The target is CopC, a periplasmic copper homeostasis protein from Neisseriales.

Target sequence: MNRRHDRMVRRDASRVAQRNALTPLQETIMKSIRATLALAAATLMLAAGLAQAHAHPHEQNPAPDSTVSAPQEVRIAYTEALEASLSSIKVSDSSGKTLADKSVIDAQDHKVLHLPLPQLAAGQYTVQWVAVAEDGHRTTGKYSFTVK

Starting binder, a 63-residue minibinder: DDEYEDDDEYYTEKDRRFHRRKFRRYQRQYRKYGPESYYSNPLFRRFIRFFRRKYPEDYYAAQ

Structure prediction before any mutation:
């Protein structure tokens, strides 16, 4: 009852205020524009959400492509906290032989992996890593360093 | 040349078993504490979105 009366009153007021009021076609166009903008905004938020939470290294020691002496570990700090049981670091020599693969997550900072190293001879070494963020996303990468 | 790679396509059976267990823990949490446990926890929401996308058969079988 009141809804029909309210609707009729609003319609009449709209017709009286023509200079600053939208015509029925303009109201339809404005609704379509608003719906399109809302859909575009929702799409952008979904895309941004899809890009979140991938773990990336932001600090590596030894650094990529560096030359160091007697490194005791490979340490990688990531941008996201990791799932310890699914994340790892491996080090291989130039022939592809694995020299270390028993990496552990840092007890105080779950963004950090440590891989203890044996004593390494002079030469080039390859680091391969797997990082699984707490939201499930997996990334991998590799780099090298040289021991002098 | 130390570029990392997004590897959404390279998941193992160990990964699947781990994530299925995590999904079941979140389902129990949701049943016990209600929808607030989901809506107030961004990691819960992000994980469920990931799990539905990566393991749709496991997700929909649990519905």
């Amino acid at each position: 009852m009141n809804r029909r009366h309210d609707r009729m009153v609003r319609r009449d007021a709209s017709r009286v205020a023509q200079r600053n009021a939208l015509t029925p076609l303009q109201e339809t166009i404005m609704k379509s524009i608003r719906a399109t903008l809302a859909l575009a905004a929702a799409t952008l938020m979904l895309a941004a959400g899809l890009a979140q939470a991938h773990a990336h290294p932001h600090e590596q020691n030894p650094a990529p492509d560096s030359t160091v002496s007697a490194p005791q570990e490979v340490r990688i700090a990531y941008t996201e906290a990791l799932e310890a049981s699914l994340s790892s670091i491996k080090v291989s020599d130039s022939s592809g032989k694995t020299l270390a693969d028993k990496s552990v997550i840092d007890a105080q900072d779950h963004k950090v992996l440590h891989l203890p190293l044996p004593q390494l001879a002079a030469g080039q070494y390859t680091v391969q890593w797997v990082a699984v963020a707490e939201d499930g996303h997996r990334t991998t990468g590799k780099y090298s360093f040289t021991v002098k | 040349d130390d570029e990392y790679e997004d590897d959404d396509e390279y998941y193992t059976e160990k990964d699947r078993r781990f994530h299925r267990r995590k999904f079941r823990r979140y389902q129990r949490q949701y049943r016990k504490y209600g929808p607030e446990s989901y809506y107030s926890n961004p990691l819960f929401r992000r994980f469920i979105r990931f799990f539905r996308r990566k393991y749709p058969e496991d997700y929909y079988a649990a519905q």

The site centers on the target's strand from Gly136 to Lys142 and the acidic loop residues Glu134 and Asp135. Around them lie His54, His56, Trp129, Glu83 and Leu86. All structures and outcomes here are computed predictions, untested by experiment. Each candidate mutates the best binder so far, called the parent, and is compared with it.

The binder's strand residue Tyr4 packs against the target's His56, Pro57 and Trp129, while Asp15, in its first helix, forms a salt bridge with target Arg138. True or false: with Y4I + D15R, predicted binding falls below the parent's? True, by a wide margin, and no reliable pose emerges. Losing the aromatic ring could be responsible, as could placing a positive charge beside Arg138.

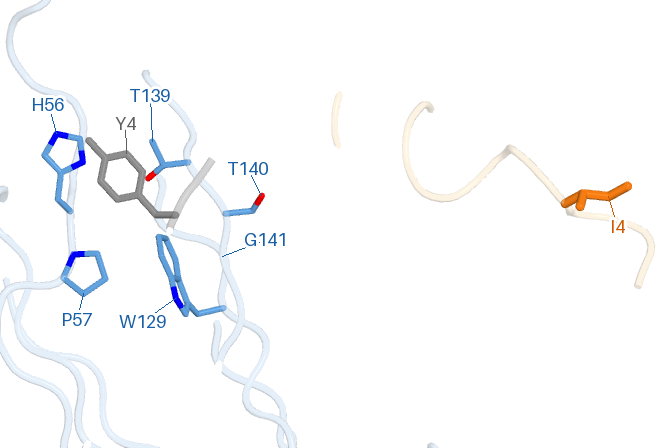
Y4I overlaid near target His56, Pro57 and Trp129, with the old side chain gray, the new one orange and target residues blue. Here and below, any dashes link polar atoms that lie close in one sampled model; a bond that most other predictions lack is treated as absent in the text.

Glu5, on the binder's strand, hydrogen-bonds backbone to backbone with target Thr140. Is the E5Y variant predicted to bind more tightly than the parent? Yes, and it becomes the parent. Tyr5 only grazes the target's Thr139 and Thr140. Binder Asp6 gains a hydrogen bond to target His54, while binder Tyr4 loses its bond to target His56. These contacts do not clearly explain the gain.

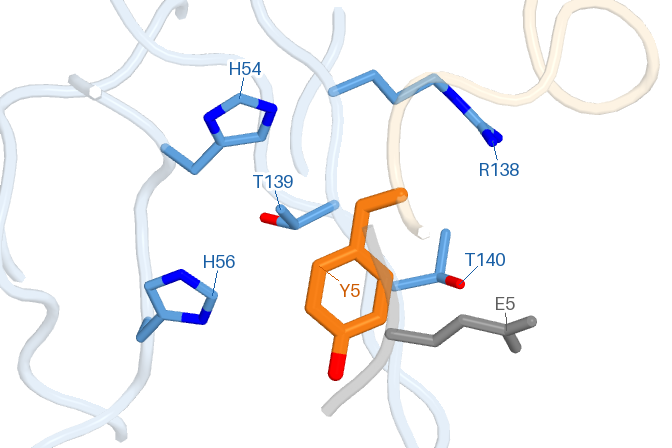
E5Y overlaid near target Thr139 and Thr140.

The binder's terminal Asp1 has no lasting target contact, while Phe50, in its third helix, rests on target Gly136 and His137. Does D1T + F50Q make a weaker binder in the prediction? Yes, much weaker, with no dependable pose. Glutamine may suit that surface poorly, though D1T could contribute.

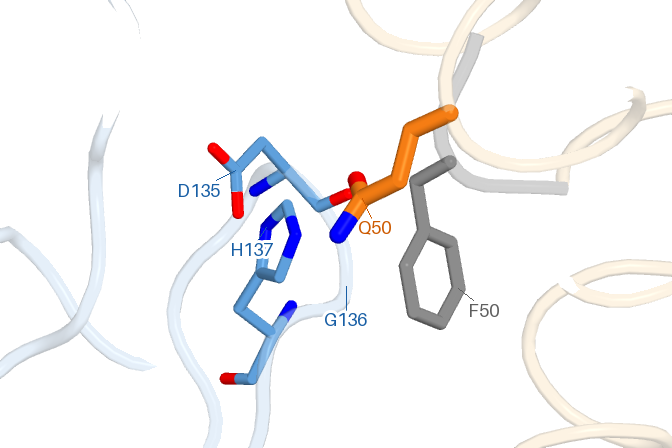
F50Q overlaid near target Asp135, Gly136 and His137.

His19, in the binder's first helix, packs against target Gly136, and Phe47, in the third, brushes target residues Glu134 to Gly136. Would H19S + F47R hurt how the binder sticks? Yes, it is predicted to hurt badly, leaving the pose uncertain. Serine may be too small to cover the glycine, or arginine may disrupt the packing around position 47.

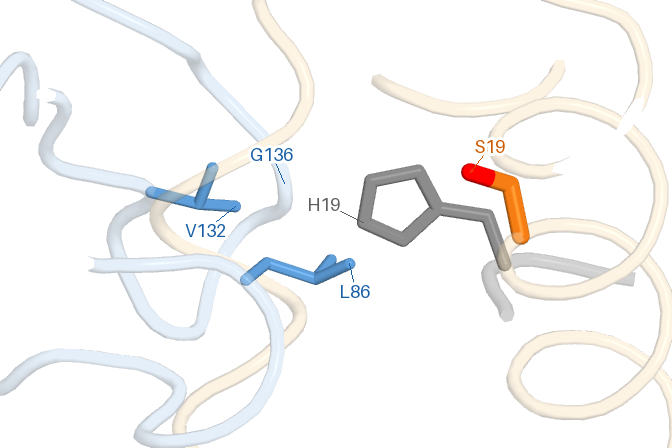
H19S overlaid near target Leu86, Val132 and Gly136.

In the binder's third helix, Leu43 lies against target Glu134 and Asp135, and Phe50 against target Gly136 and His137. True or false: L43M + F50I lowers predicted binding? True, sharply, and the binder finds no convincing placement. Both mutations keep hydrophobic side chains, so oiliness alone seems insufficient here.

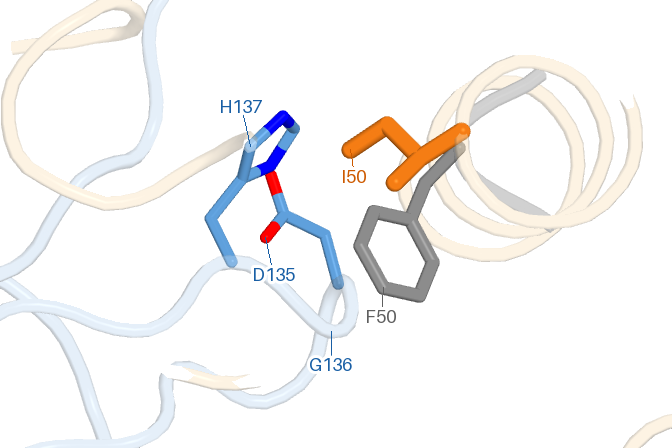
F50I overlaid near target Asp135, Gly136 and His137.

The binder's loop residue Tyr10 makes a backbone hydrogen bond to target Arg138, while Gln27, in the first helix, makes no consistent target contact. Is the Y10E + Q27R variant expected to bind more tightly? No, far more weakly, without a trustworthy pose. Glutamate could make the same backbone bond, so the contacts leave this loss unexplained.

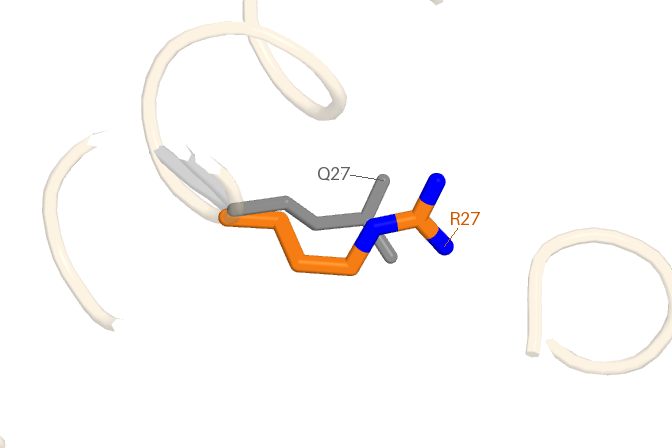
Q27R overlaid, with no target residue close enough to draw.

Binder Asp15 pairs with target Arg138, and binder Phe50 covers target Gly136 and His137. Does D15E + F50T weaken modelled binding? No, it strengthens it, and this candidate becomes the parent.

Glu15 keeps the salt bridge and also reaches target Leu86. Thr50 keeps the packing and adds hydrogen bonds to the target's His137 and Asp135 backbone. Binder Asp8 now engages target His137 and Arg138, while binder Tyr11 lets go of Arg138. A short side chain bearing a hydroxyl may suit position 50 in a way that glutamine and isoleucine do not, although Glu15 may share the credit.

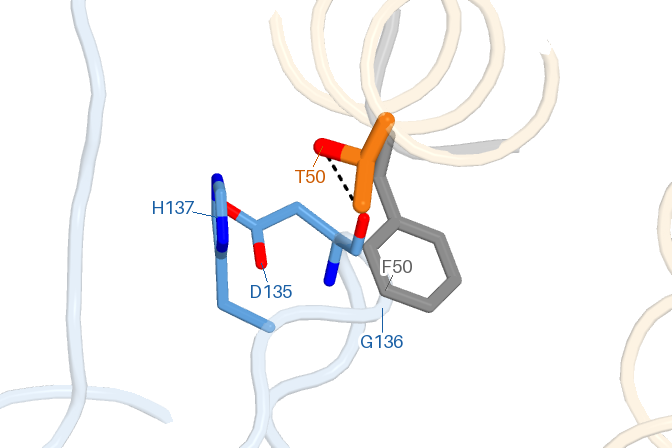
F50T overlaid near target Asp135, Gly136 and His137.

Lys14, in the binder's first helix, hydrogen-bonds to the target's Ser85 backbone and leans on its Leu86. Tyr38, in the second helix, packs and hydrogen-bonds with target Met45. Would K14Q + Y38R hurt binding? Yes, the predicted loss is large. Neither new residue holds a stable contact, and the binder shifts position. Lysine's long stem and charged tip probably suit Leu86 and the neighboring backbone, but losing Tyr38 may matter too.

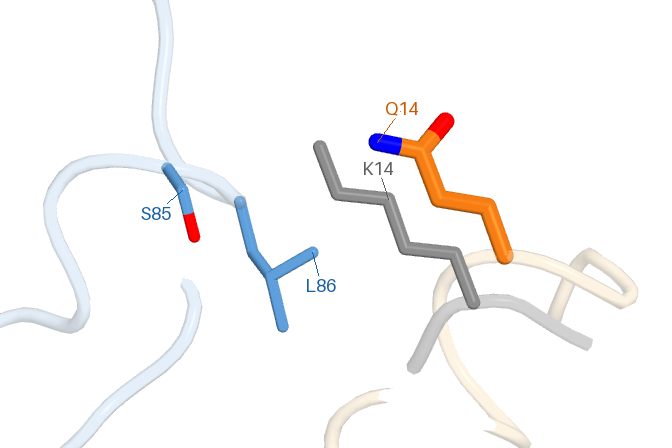
K14Q near target Ser85 and Leu86.

Near the start of the binder chain, Asp2 hydrogen-bonds to target Gln60. True or false: with D2A, the binder is no longer predicted to bind as well as the parent? False, it binds about as well, and the parent stays. Ala2 packs against the target's Pro64 and Tyr143 instead, suggesting that the hydrogen bond is replaceable.

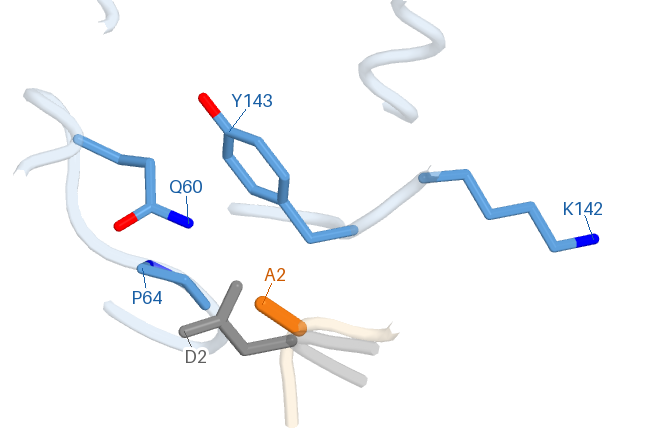
D2A near target Gln60, Pro64, Lys142 and Tyr143.

Binder Tyr10 now packs against target Arg138, and Phe18, in the first helix, against target Glu83 and Leu86. Is the Y10F + F18A variant predicted to bind more tightly? No, much less tightly, and its placement is unresolved. Stripping the ring from position 18 plausibly leaves a gap beside Leu86, though the missing hydroxyl at position 10 cannot be ruled out.

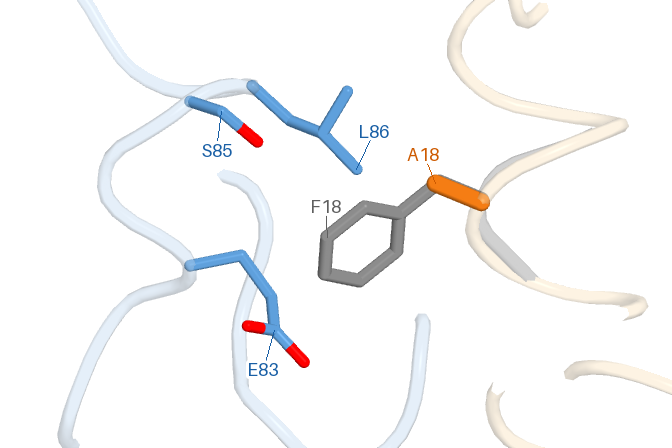
F18A overlaid near target Glu83, Ser85 and Leu86.

Binder Tyr5 pairs its backbone with target Thr140 in this parent, and Arg46, in the third helix, forms a salt bridge with target Asp135. Does Y5R + R46Q make a weaker binder? Yes, predicted binding drops. Arg5 keeps the backbone bond, while Gln46 trades the salt bridge for packing on target Gln52 and Asp135. The pose moves, and binder Glu3 meets target Lys142. Either charge change, or the combination, could be the cause.

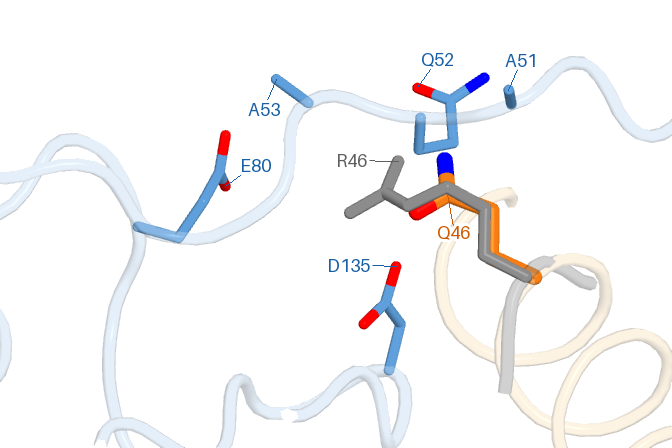
R46Q near target Gln52, Ala53 and Asp135.

Binder Tyr5 has its backbone bond to target Thr140, and Lys54, in the binder's third helix, hydrogen-bonds to the target's Gly136 backbone. Would Y5E + K54R hurt how the binder sticks? No, it is predicted to help, and both mutations pass into the new parent. Both bonds persist, so the contacts offer no clear explanation. Since Y5E reverses an earlier gain, arginine's broader hydrogen-bonding group is a tempting reason, but it is never tested alone.

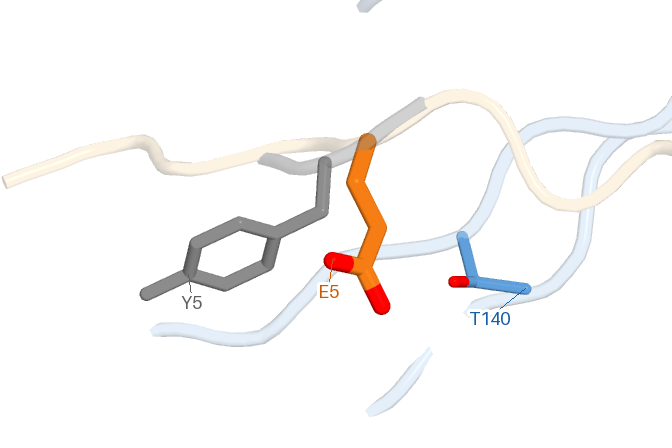
Y5E near target Thr140.

Binder Asp2 now only skims target Gln60 and Pro64, while binder Tyr4 packs against target His56, Trp129 and Thr139. True or false: D2A + Y4W reduces predicted binding? False, it improves it, and this candidate takes over as parent. Ala2 remains marginal, whereas Trp4 keeps the tyrosine's partners and adds target His54. D2A alone made little difference in an earlier parent, so the larger ring probably supplies the gain by covering more of this aromatic patch.

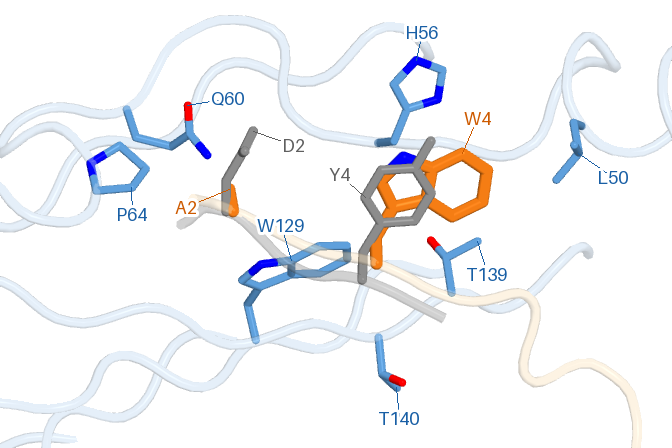
Y4W + D2A near target His56, Trp129, Thr139, Gln60 and Pro64.

Binder Glu5 holds target Thr140 through its backbone. Is the E5L variant expected to bind more tightly? No, predicted binding is essentially unchanged, and Glu5 stays. Leucine makes the same bond, as expected for strand pairing, which does not directly involve the side chain.

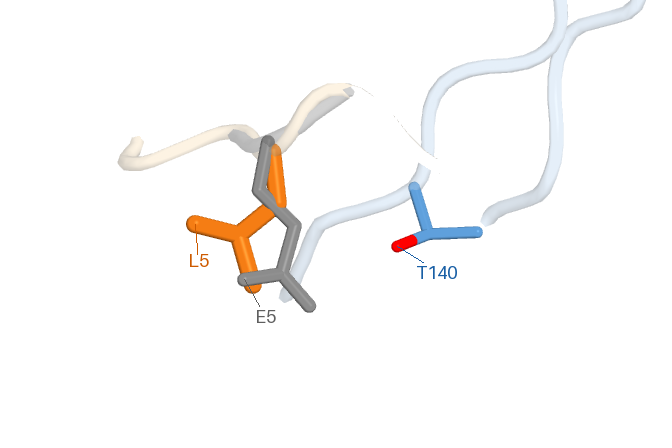
E5L near target Thr140.

The binder's loop residue Asp7 holds target Arg138 by both a backbone bond and a salt bridge, and also packs on target Thr139 and Thr140. Binder Phe18 sits against target Glu83 and Leu86. Does D7Y + F18Y weaken modelled binding? Yes, greatly, and no credible pose remains. Tyrosine at position 7 gives up the charge pairing and may crowd the strand, while the added hydroxyl at position 18 may also fit poorly.

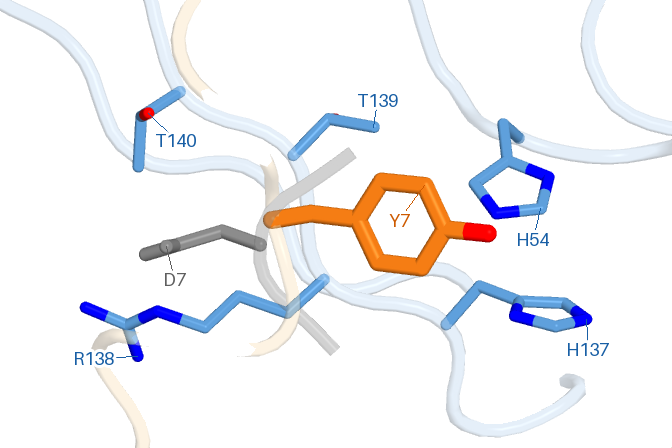
D7Y overlaid near target Arg138, Thr139 and Thr140.

Binder Arg46 forms a salt bridge with target Asp135. Would R46Q alone hurt binding? No, the prediction shows little effect, and the parent is retained. Gln46 scarcely reaches Asp135, so this bridge appears dispensable. The earlier loss with Y5R + R46Q may therefore reflect Arg5 or the pairing of the mutations, although that parent was different.

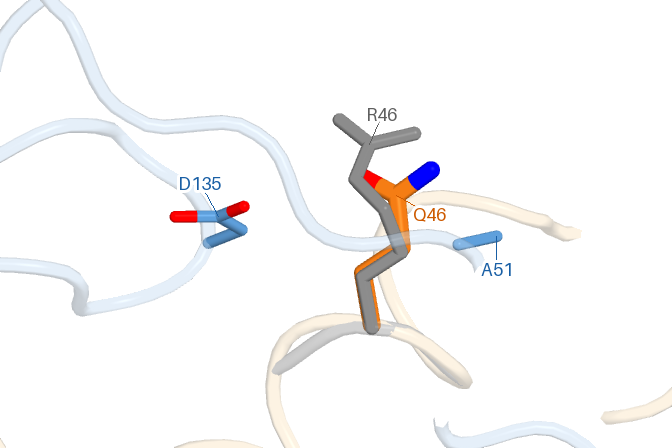
R46Q overlaid near target Ala51 and Asp135.

The best design carries D2A + Y4W + D15E + F50T + K54R relative to the start. It is predicted to bind far better, with a confidently modelled interface.

Final sequence: DAEWEDDDEYYTEKERRFHRRKFRRYQRQYRKYGPESYYSNPLFRRFIRTFRRRYPEDYYAAQ

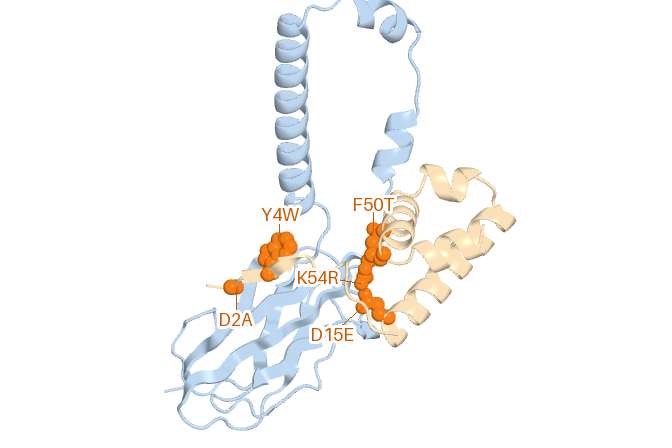
The final complex, with the target pale blue, the binder pale orange and side chains that differ from the start as orange spheres.

For this target, the predictions favor a binder that pairs its backbone with the target's Arg138 and Thr140 and surrounds Arg138 with acidic side chains, here Asp7 and Glu15. They favor a large aromatic at binder position 4, against the target's His54, His56 and Trp129. Along the target's Asp135 to His137, they favor a small hydrogen-bonding residue such as threonine at binder position 50, with arginine at 54. The binder's Lys14 and Phe18, against target Leu86, are worth keeping, as are its Tyr10, His19, Leu43 and Phe47. Binder positions 2, 5 and 46 tolerate some change.

The predictions argue against removing or reversing the negative charge facing Arg138, shrinking the rings at binder positions 4, 18 and 19, or placing glutamine or isoleucine at 50. Each of those warnings comes from paired mutations, so the blame on any single position remains an inference.